The target was a HEPN domain-containing protein, or possibly one domain of it, with this sequence: MAEMSDHQDSDHFSYERTWDEIESMLDKAERKLNFHQLKMHQYRSKSKAWMFHARNFKALQGVVKTLRWTLGDKNIKHPLE

The starting binder was a nanobody (VHH) of 122 residues: ELQLVESGGGLVQAGGSLTVSCAASGFTFSKYLMGWSRQAPGKERELVAGIDYNGITVYADTVKGRFTISRDNAKNTLYLQMNSLKPEDTAMYYCARLDIDPDDGDYRSVYWGQGTQVTVSG

The two are predicted to dock like this:
Amino acid sequence: MAEMSDHQDSDHFSYERTWDEIESMLDKAERKLNFHQLKMHQYRSKSKAWMFHARNFKALQGVVKTLRWTLGDKNIKHPLE
Amino acid sequence: ELQLVESGGGLVQAGGSLTVSCAASGFTFSKYLMGWSRQAPGKERELVAGIDYNGITVYADTVKGRFTISRDNAKNTLYLQMNSLKPEDTAMYYCARLDIDPDDGDYRSVYWGQGTQVTVSG
Repeated sequence: MAEMSDHQDSDHFSYERTWDEIESMLDKAERKLNFHQLKMHQYRSKSKAWMFHARNFKALQGVVKTLRWTLGDKNIKHPLE
Repeated sequence: ELQLVESGGGLVQAGGSLTVSCAASGFTFSKYLMGWSRQAPGKERELVAGIDYNGITVYADTVKGRFTISRDNAKNTLYLQMNSLKPEDTAMYYCARLDIDPDDGDYRSVYWGQGTQVTVSG
């Protein structure tokens, strides 16, 4: 018998996300990461525009790292570090 | 050893077009964000175009619609096609590898080539 799962699909939650969907999200996150990195190079250090892009860059670094770890990237051992 | 060697600069009349190129070596070109910066006499360097390794591009407002950055990862070459050139585009154009330095307060690090002069007359 298969073990019972504590988690079931609901209006707010699904366990049916595929590897292809996660890979697609990683691709989108990497594109956004690179966009913000490029934009950071356009603006003066510590300007409002630079700070906006730098914050997004840092946030997306965490997103990309977590998605790569989730997909089994062996180079990402500790995504929270 | 990291090298960025620009070429293709020259004198062109206003309204004309020019392509500058950058040959990259000493690093895995396809894994880096690249850009073109320019510096006119008495002015600060300005990133006019940037490109990631997947083809996402950014442009300075002053060149949007006129300049196109591209890369050929198989040839380790970065390009800038400049159309509808204006005298204010006159500058030394530098190939740039755009990096992150986590120890720098602004997180940015840039490796520059030697530059190629673009002069727009008239």

Residues are numbered sequentially along each chain, without an antibody numbering scheme. All structures and binding effects described here were computed by a prediction model, and none was measured at the bench.

The site was mostly helical. One stretch of the target ran from charged Asp27, Glu30 and Arg31, through Asn34, Phe35, Gln37 and Leu38, to Met40, His41 and Gln42. Beyond a loop bearing Ser45 and Lys46 came Trp50, Phe57 and Lys58. The nanobody's CDR1 and CDR2 loops and framework Leu47 lay along the first stretch, while CDR3 reached from around His41 to the second.

Each mutant was made from, and compared with, the best design up to that point, called the parent sequence.

## Mutant 1: L33I, V58M, L98T

In the binder, Leu33 of CDR1 rested on target Asn34, Gln37 and Leu38. Val58 of CDR2 touched target Phe35, Leu38, Lys39 and Gln42, and Leu98 of CDR3 met His41. Predicted affinity fell sharply, and the nanobody could no longer be placed reliably. Reshaping three packing side chains may have spoiled the fit, but their effects could not be separated.

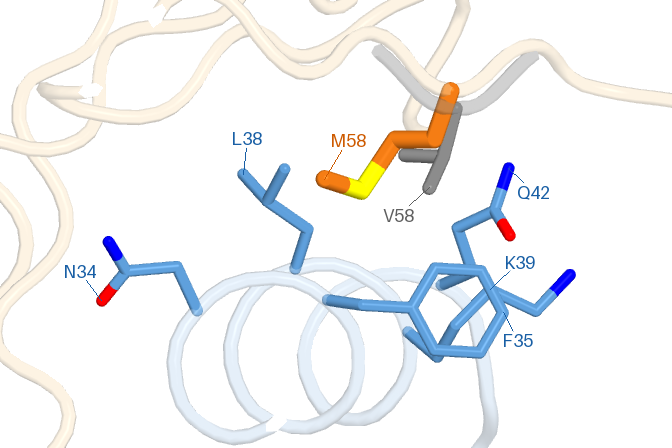
V58M overlaid on the parent's pose near target Phe35, Leu38, Lys39 and Gln42, with the old side chain gray, the new one orange and target residues blue. Each close-up shows one of several predicted models, with close polar atoms joined by dashes; some don't hold up in repeat predictions, and the text doesn't count them.

## Mutant 2: Y59H, L98Y, V110Y

Tyr59 in CDR2 made a backbone hydrogen bond to target Gln42. In CDR3, Leu98 lay against target His41, which Val110 only grazed. The combination was predicted to be very damaging and gave no trustworthy binding arrangement. Two added rings might have crowded His41, although Y59H could also have contributed.

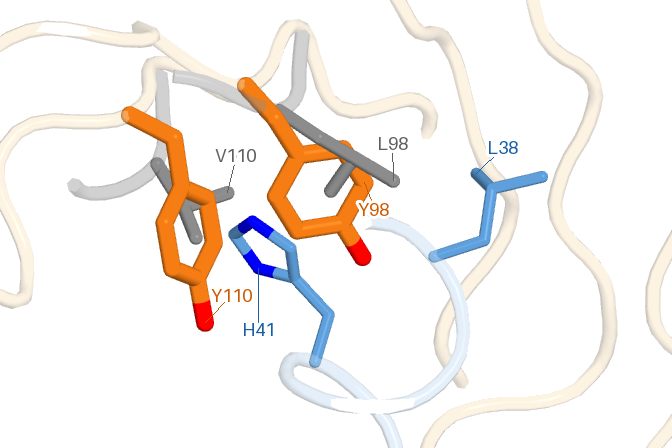
L98Y and V110Y overlaid on the parent's pose beside target Leu38 and His41.

## Mutant 3: D52S

Asp52 in CDR2 touched target Asn34 and hydrogen-bonded to it. The mutant was predicted to bind better and became the parent sequence. Ser52 kept the contact without the hydrogen bond, while binder Asn54 gained a hydrogen bond to Asn34 and a backbone hydrogen bond to target Arg31. A smaller, uncharged side chain probably let the neighbouring part of the loop settle against the helix.

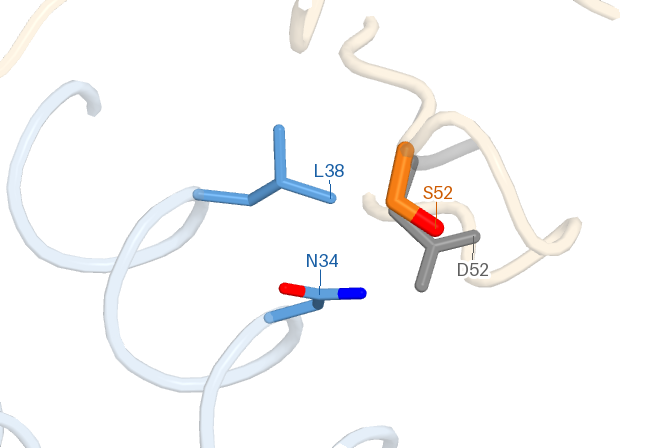
D52S with target Asn34 and Leu38.

## Mutant 4: M34F, N54K

Binder Met34 in CDR1 only brushed target Leu38, and Asn54 in CDR2 held its new bonds to target Arg31 and Asn34. Predicted affinity rose, and both substitutions were carried forward. Lys54 formed salt bridges with target Asp27 and Glu30, binder Ser52 gained a hydrogen bond to target Asn34, and binder Ile56 now touched that residue too. Binder Phe34 remained marginal. A long, positive side chain reaching two acids a helical turn apart was the likelier source of the gain, though neither substitution was tried alone.

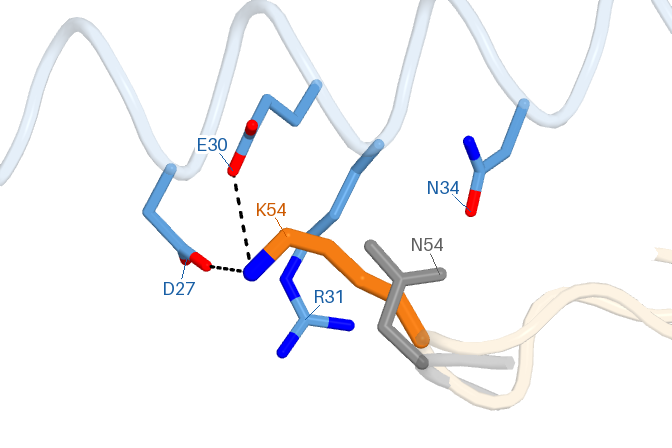
N54K with target Asp27, Glu30, Arg31 and Asn34.

## Mutant 5: L33Q

Leu33 in CDR1 now sat against target Gln37 and Leu38. The predicted effect of glutamine was strongly negative, and no dependable complex emerged. Glutamine is close to leucine in size but ends in a polar amide, which is costly to bury without hydrogen-bond partners. This single substitution suggested that the nonpolar contact with Leu38 was important.

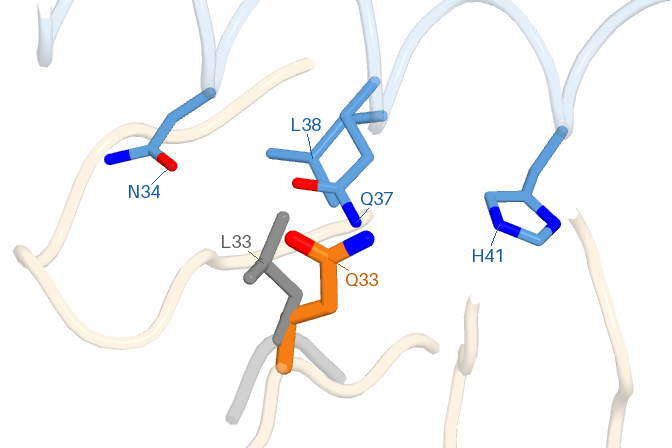
L33Q with target Asn34, Gln37, Leu38 and His41.

## Mutant 6: L33F, I56L, R108L

Binder Leu33 touched target Gln37 and Leu38, while Ile56 in CDR2 spanned Arg31, Asn34, Phe35 and Leu38. Arg108 in CDR3 hydrogen-bonded to the target backbone at Met40 and Tyr43 and lay against Met40, His41, Ser45 and Trp50. The mutant was predicted to bind far worse, with its position left uncertain. All three loops had changed, so no single cause could be identified.

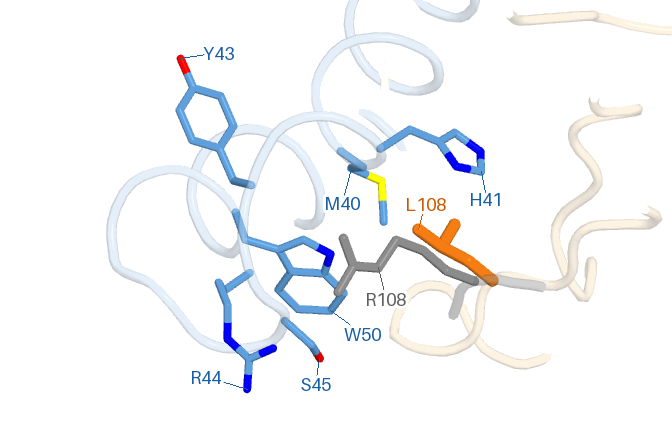
R108L with target Met40, His41, Tyr43, Ser45 and Trp50.

## Mutant 7: S109P

Ser109 in CDR3 made only glancing contact with target His41. Predicted affinity fell steeply, and the model found no convincing placement. So small a contact did not explain the loss. Proline restricts the backbone and lacks an amide hydrogen, so it may have distorted the loop that presented the neighbouring residues.

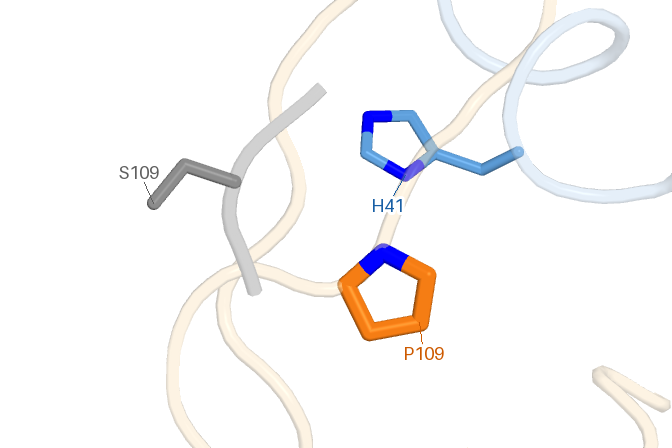
S109P overlaid on the parent's pose beside target His41.

## Mutant 8: Y53L, I56Q

Tyr53 in CDR2 touched and hydrogen-bonded to target Asn34, and binder Ile56 covered the helix face from Arg31 to Leu38. The pair was predicted to be damaging. Leu53 scarcely reached Asn34, while Gln56 kept only Arg31, bonding to its backbone. Binder Ser52 lost its hydrogen bond, and Lys54 shifted its packing from target Glu30 to Arg31. The new polar bond apparently did not repay the losses around Asn34 and Phe35.

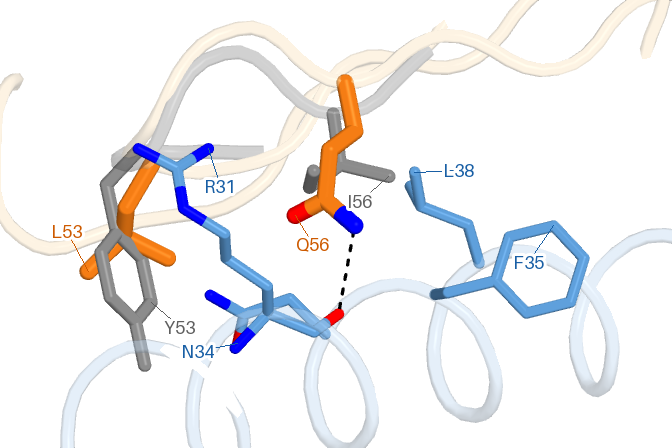
Y53L and I56Q with target Arg31, Asn34, Phe35 and Leu38.

## Mutant 9: Y53F, I56L

Binder Tyr53, a hydrogen-bond partner of target Asn34, lost its hydroxyl, and Ile56, lying across Arg31, Asn34, Phe35 and Leu38, became its isomer. The predicted effect was strongly negative. Phe53 hardly met Asn34, and Leu56 retained only Asn34 and Phe35. The Ser52 hydrogen bond disappeared, as did Lys54's salt bridge to target Asp27 and its packing against Glu30. The CDR2 contacts seemed to depend on one another, so that even conservative changes disturbed their neighbours.

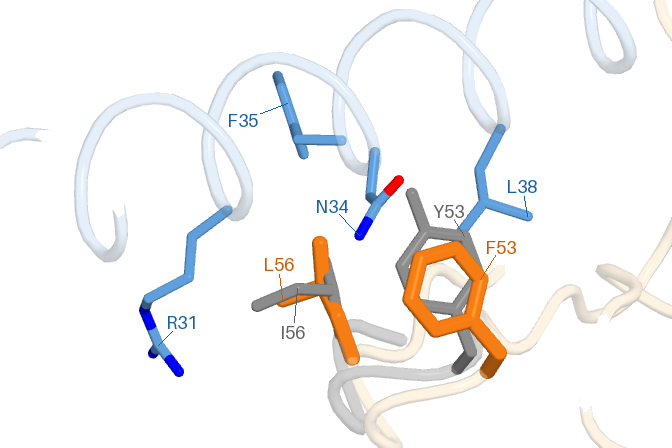
Y53F and I56L with target Arg31, Asn34, Phe35 and Leu38.

## Mutant 10: I56A, R108H

Binder Ile56 covered the patch around target Phe35, and Arg108 reached the target backbone at Met40 and Tyr43. The mutant was predicted to bind much worse and yielded no reliable interface. Alanine may have been too small to fill its patch, but the histidine's share in the loss was unknown.

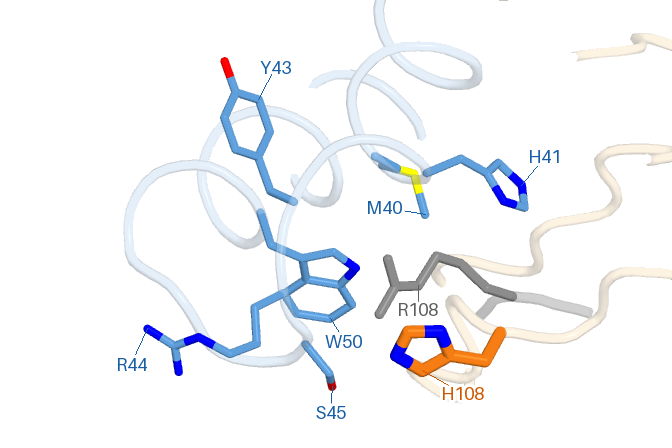
R108H overlaid on the parent's pose near target Met40, His41, Tyr43 and Trp50.

## Mutant 11: Y107F

Tyr107 in CDR3 lightly touched target Met40 and Trp50. The substitution was predicted to be tolerated, with essentially no change, and the parent sequence was kept. Phe107 lay against target Met40, Trp50, Phe57 and Lys58. The hydroxyl appeared dispensable on this largely nonpolar surface, and the added contacts brought no clear predicted benefit.

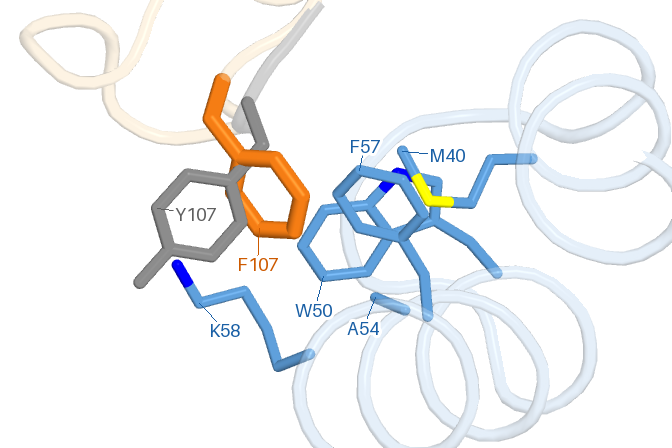
Y107F with target Met40, Trp50, Phe57 and Lys58.

## Mutant 12: L33F, D106G

Binder Leu33 rested on target Gln37 and Leu38, and Asp106 in CDR3 on Ser45 and Trp50. Predicted affinity fell greatly. Phe33 additionally reached target Asn34, but binder Tyr53 lost its hold there, and Gly106 made no lasting contact. Target Gln42 exchanged binder Leu47 for Val58, and His41 gained a contact with Tyr107. The larger ring may have displaced Tyr53, while glycine may have loosened CDR3.

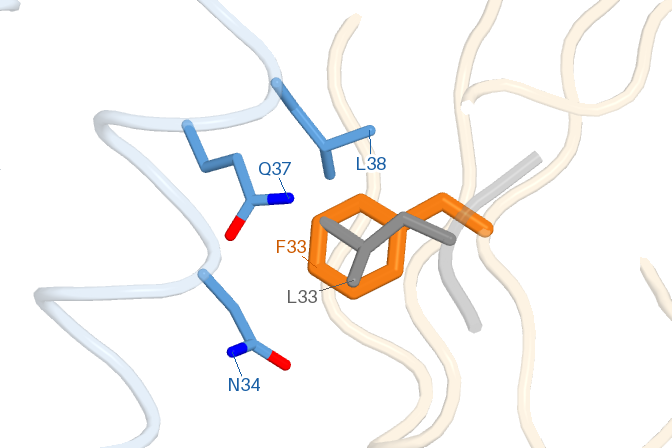
L33F with target Asn34, Gln37 and Leu38.

## Mutant 13: S52K, R108Y

Binder Ser52 hydrogen-bonded to target Asn34, while Arg108 lay among target Met40, His41, Ser45 and Trp50. The pair was predicted to be severely damaging, leaving the binding geometry unresolved. Lysine plausibly needed more room than position 52 offered, though the bulky tyrosine could have mattered as well.

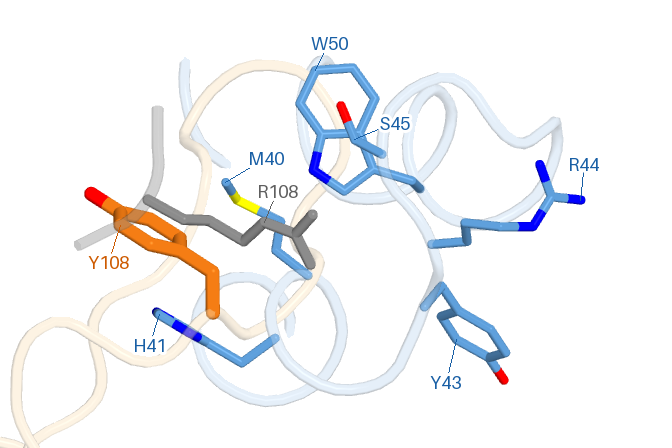
R108Y overlaid on the parent's pose near target Met40, His41, Ser45 and Trp50.

## Mutant 14: S52A, D106I, V110T

Binder Ser52 bonded to target Asn34, Asp106 touched Ser45 and Trp50, and Val110 skimmed His41. The mutant was predicted to bind far worse. Ala52 still touched Asn34 but had no hydroxyl to bond with, and neither Ile106 nor Thr110 held a consistent contact. Binder Ile56 also lost target Leu38, and Arg108 lost its packing against Met40. Several small losses in both loops probably added up.

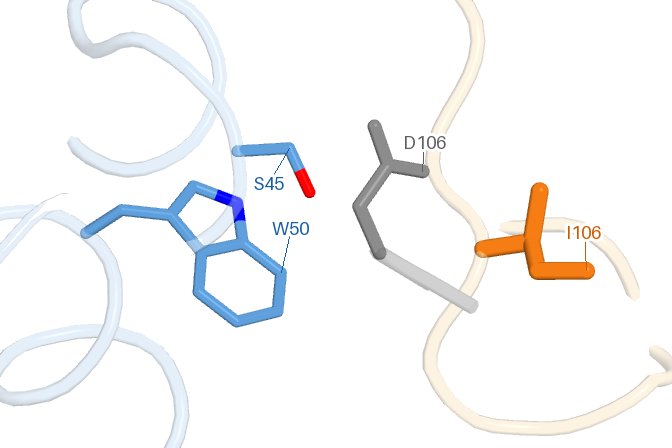
D106I with target Ser45 and Trp50.

## Mutant 15: S52R, Y59N, D106N

Binder Ser52 engaged target Asn34, Tyr59 made a backbone hydrogen bond to Gln42, and Asp106 lay by Ser45 and Trp50. The predicted effect was heavily negative, with no credible docking. As with lysine, a long, positive residue at 52 may have crowded the helix, but neither had been tried in isolation.

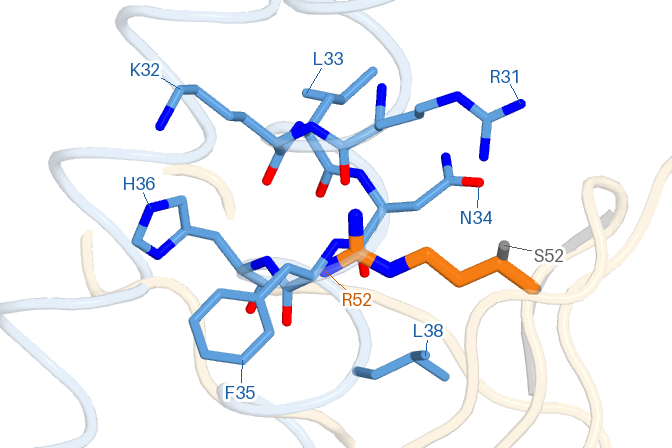
S52R overlaid on the parent's pose near target Arg31, Asn34, Phe35 and Leu38.

## Mutant 16: I56V, R108V, S109K

Binder Ile56 touched target Arg31, Asn34, Phe35 and Leu38. Arg108 bonded to the target backbone and contacted Met40, His41, Ser45 and Trp50, while Ser109 grazed His41. The combination was predicted to be advantageous, and all three substitutions entered the parent sequence.

Val56 gave up only Leu38. Val108 kept just its packing with Met40 and His41, and Lys109 stayed peripheral. Binder Lys54 gained packing with target Arg31, and Tyr107 with Phe57. The arginine's hydrogen bonds were therefore not essential here. Valine preserved isoleucine's branching next to the backbone at 56, and its compactness at 108 may have let Tyr107 settle, but no substitution could be credited individually.

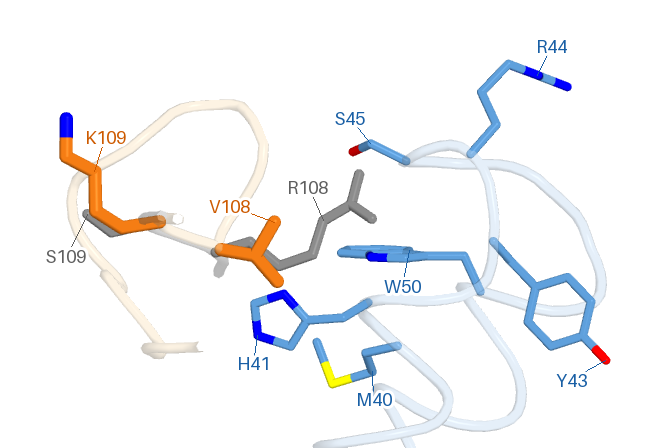
R108V and S109K with target Met40, His41, Ser45 and Trp50.

## Mutant 17: K54W, Y107F

Binder Lys54 formed salt bridges with target Asp27 and Glu30 and also held Arg31. Tyr107 lay against target Met40, Trp50, Phe57 and Lys58. Predicted affinity fell sharply, and no well-defined complex remained. Since Y107F had been tolerated in the previous parent sequence, the likelier cause was putting a bulky, neutral tryptophan where a positive charge had met the acidic pair.

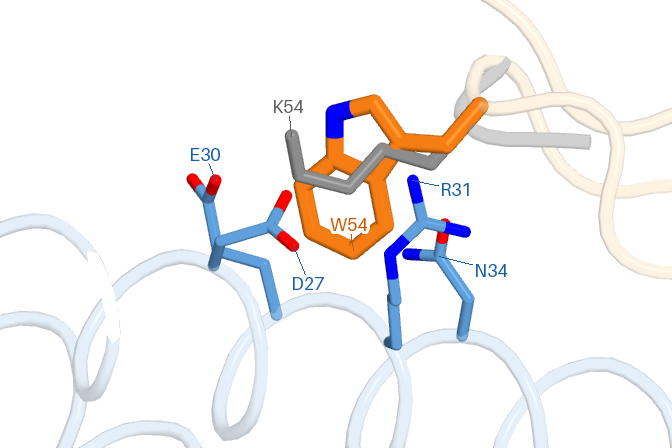
K54W overlaid on the parent's pose near target Asp27, Glu30, Arg31 and Asn34.

## Mutant 18: L98I, D106G

In CDR3, Leu98 touched target His41 and Asp106 touched Ser45. The mutant was predicted to bind worse and was not kept. Ile98 still met His41, Gly106 brushed target Phe57, Lys58 and Gln61, and binder Gly105 gained a backbone hydrogen bond to Lys58. However, binder Asp99 lost its backbone bond to His41, and Ile100 left target Gln37 and Met40. Altered branching, added flexibility or both seemed to have rearranged the loop.

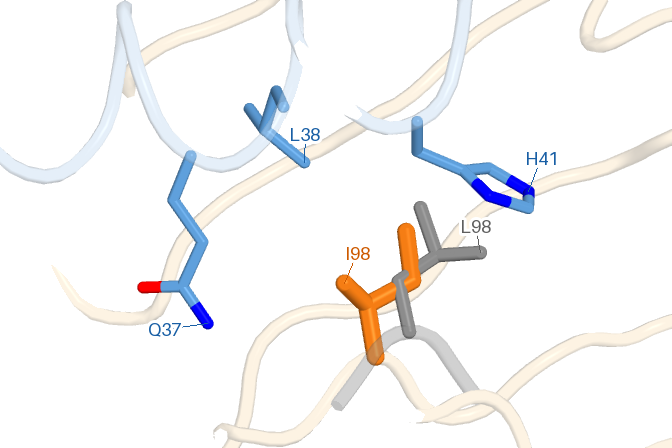
L98I with target Gln37, Leu38 and His41.

## The resulting design

Mutant 16 was the best design overall. It carried M34F, D52S, N54K, I56V, R108V and S109K, had a confidently modelled interface, and was predicted to bind far better than the starting nanobody.

Its sequence was: ELQLVESGGGLVQAGGSLTVSCAASGFTFSKYLFGWSRQAPGKERELVAGISYKGVTVYADTVKGRFTISRDNAKNTLYLQMNSLKPEDTAMYYCARLDIDPDDGDYVKVYWGQGTQVTVSG

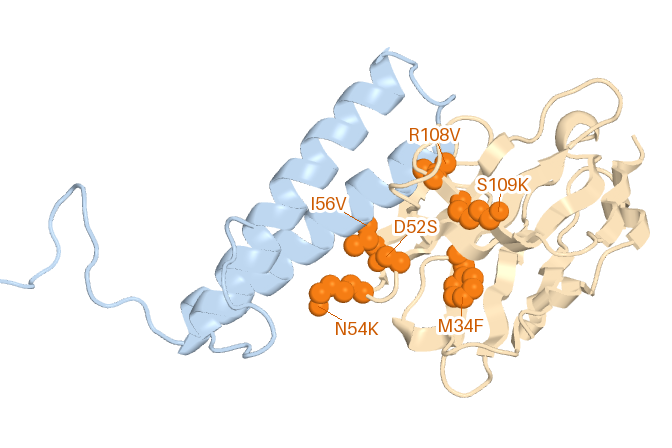
The whole final complex, with the target pale blue, the binder pale orange and side chains that differ from the start as orange spheres.

The predictions favored a closely fitted CDR2. Small, polar Ser52 and hydroxyl-bearing Tyr53 bonded to target Asn34, while positive Lys54 paired with Asp27 and Glu30. Beside them, nonpolar Leu33, Val58 and a valine or isoleucine at 56 covered the surface around target Phe35 and Leu38.

Further along, the favored design surrounded target His41 with Leu47, Leu98, Val108 and the backbone of Asp99. Ile100 and an aromatic ring at 107 covered the patch formed by target Met40, Trp50 and Phe57. Asp106 stayed beside target Ser45, and every mutant that replaced it was predicted to bind worse, although each carried other changes.

The clearest things to avoid, according to the single substitutions, were polar glutamine at 33 and proline at 109. With less certainty, the combined mutants argued against long, positive side chains at 52, losing the hydroxyl at 53 or the charge at 54, and reshaping the leucines at 33 and 98.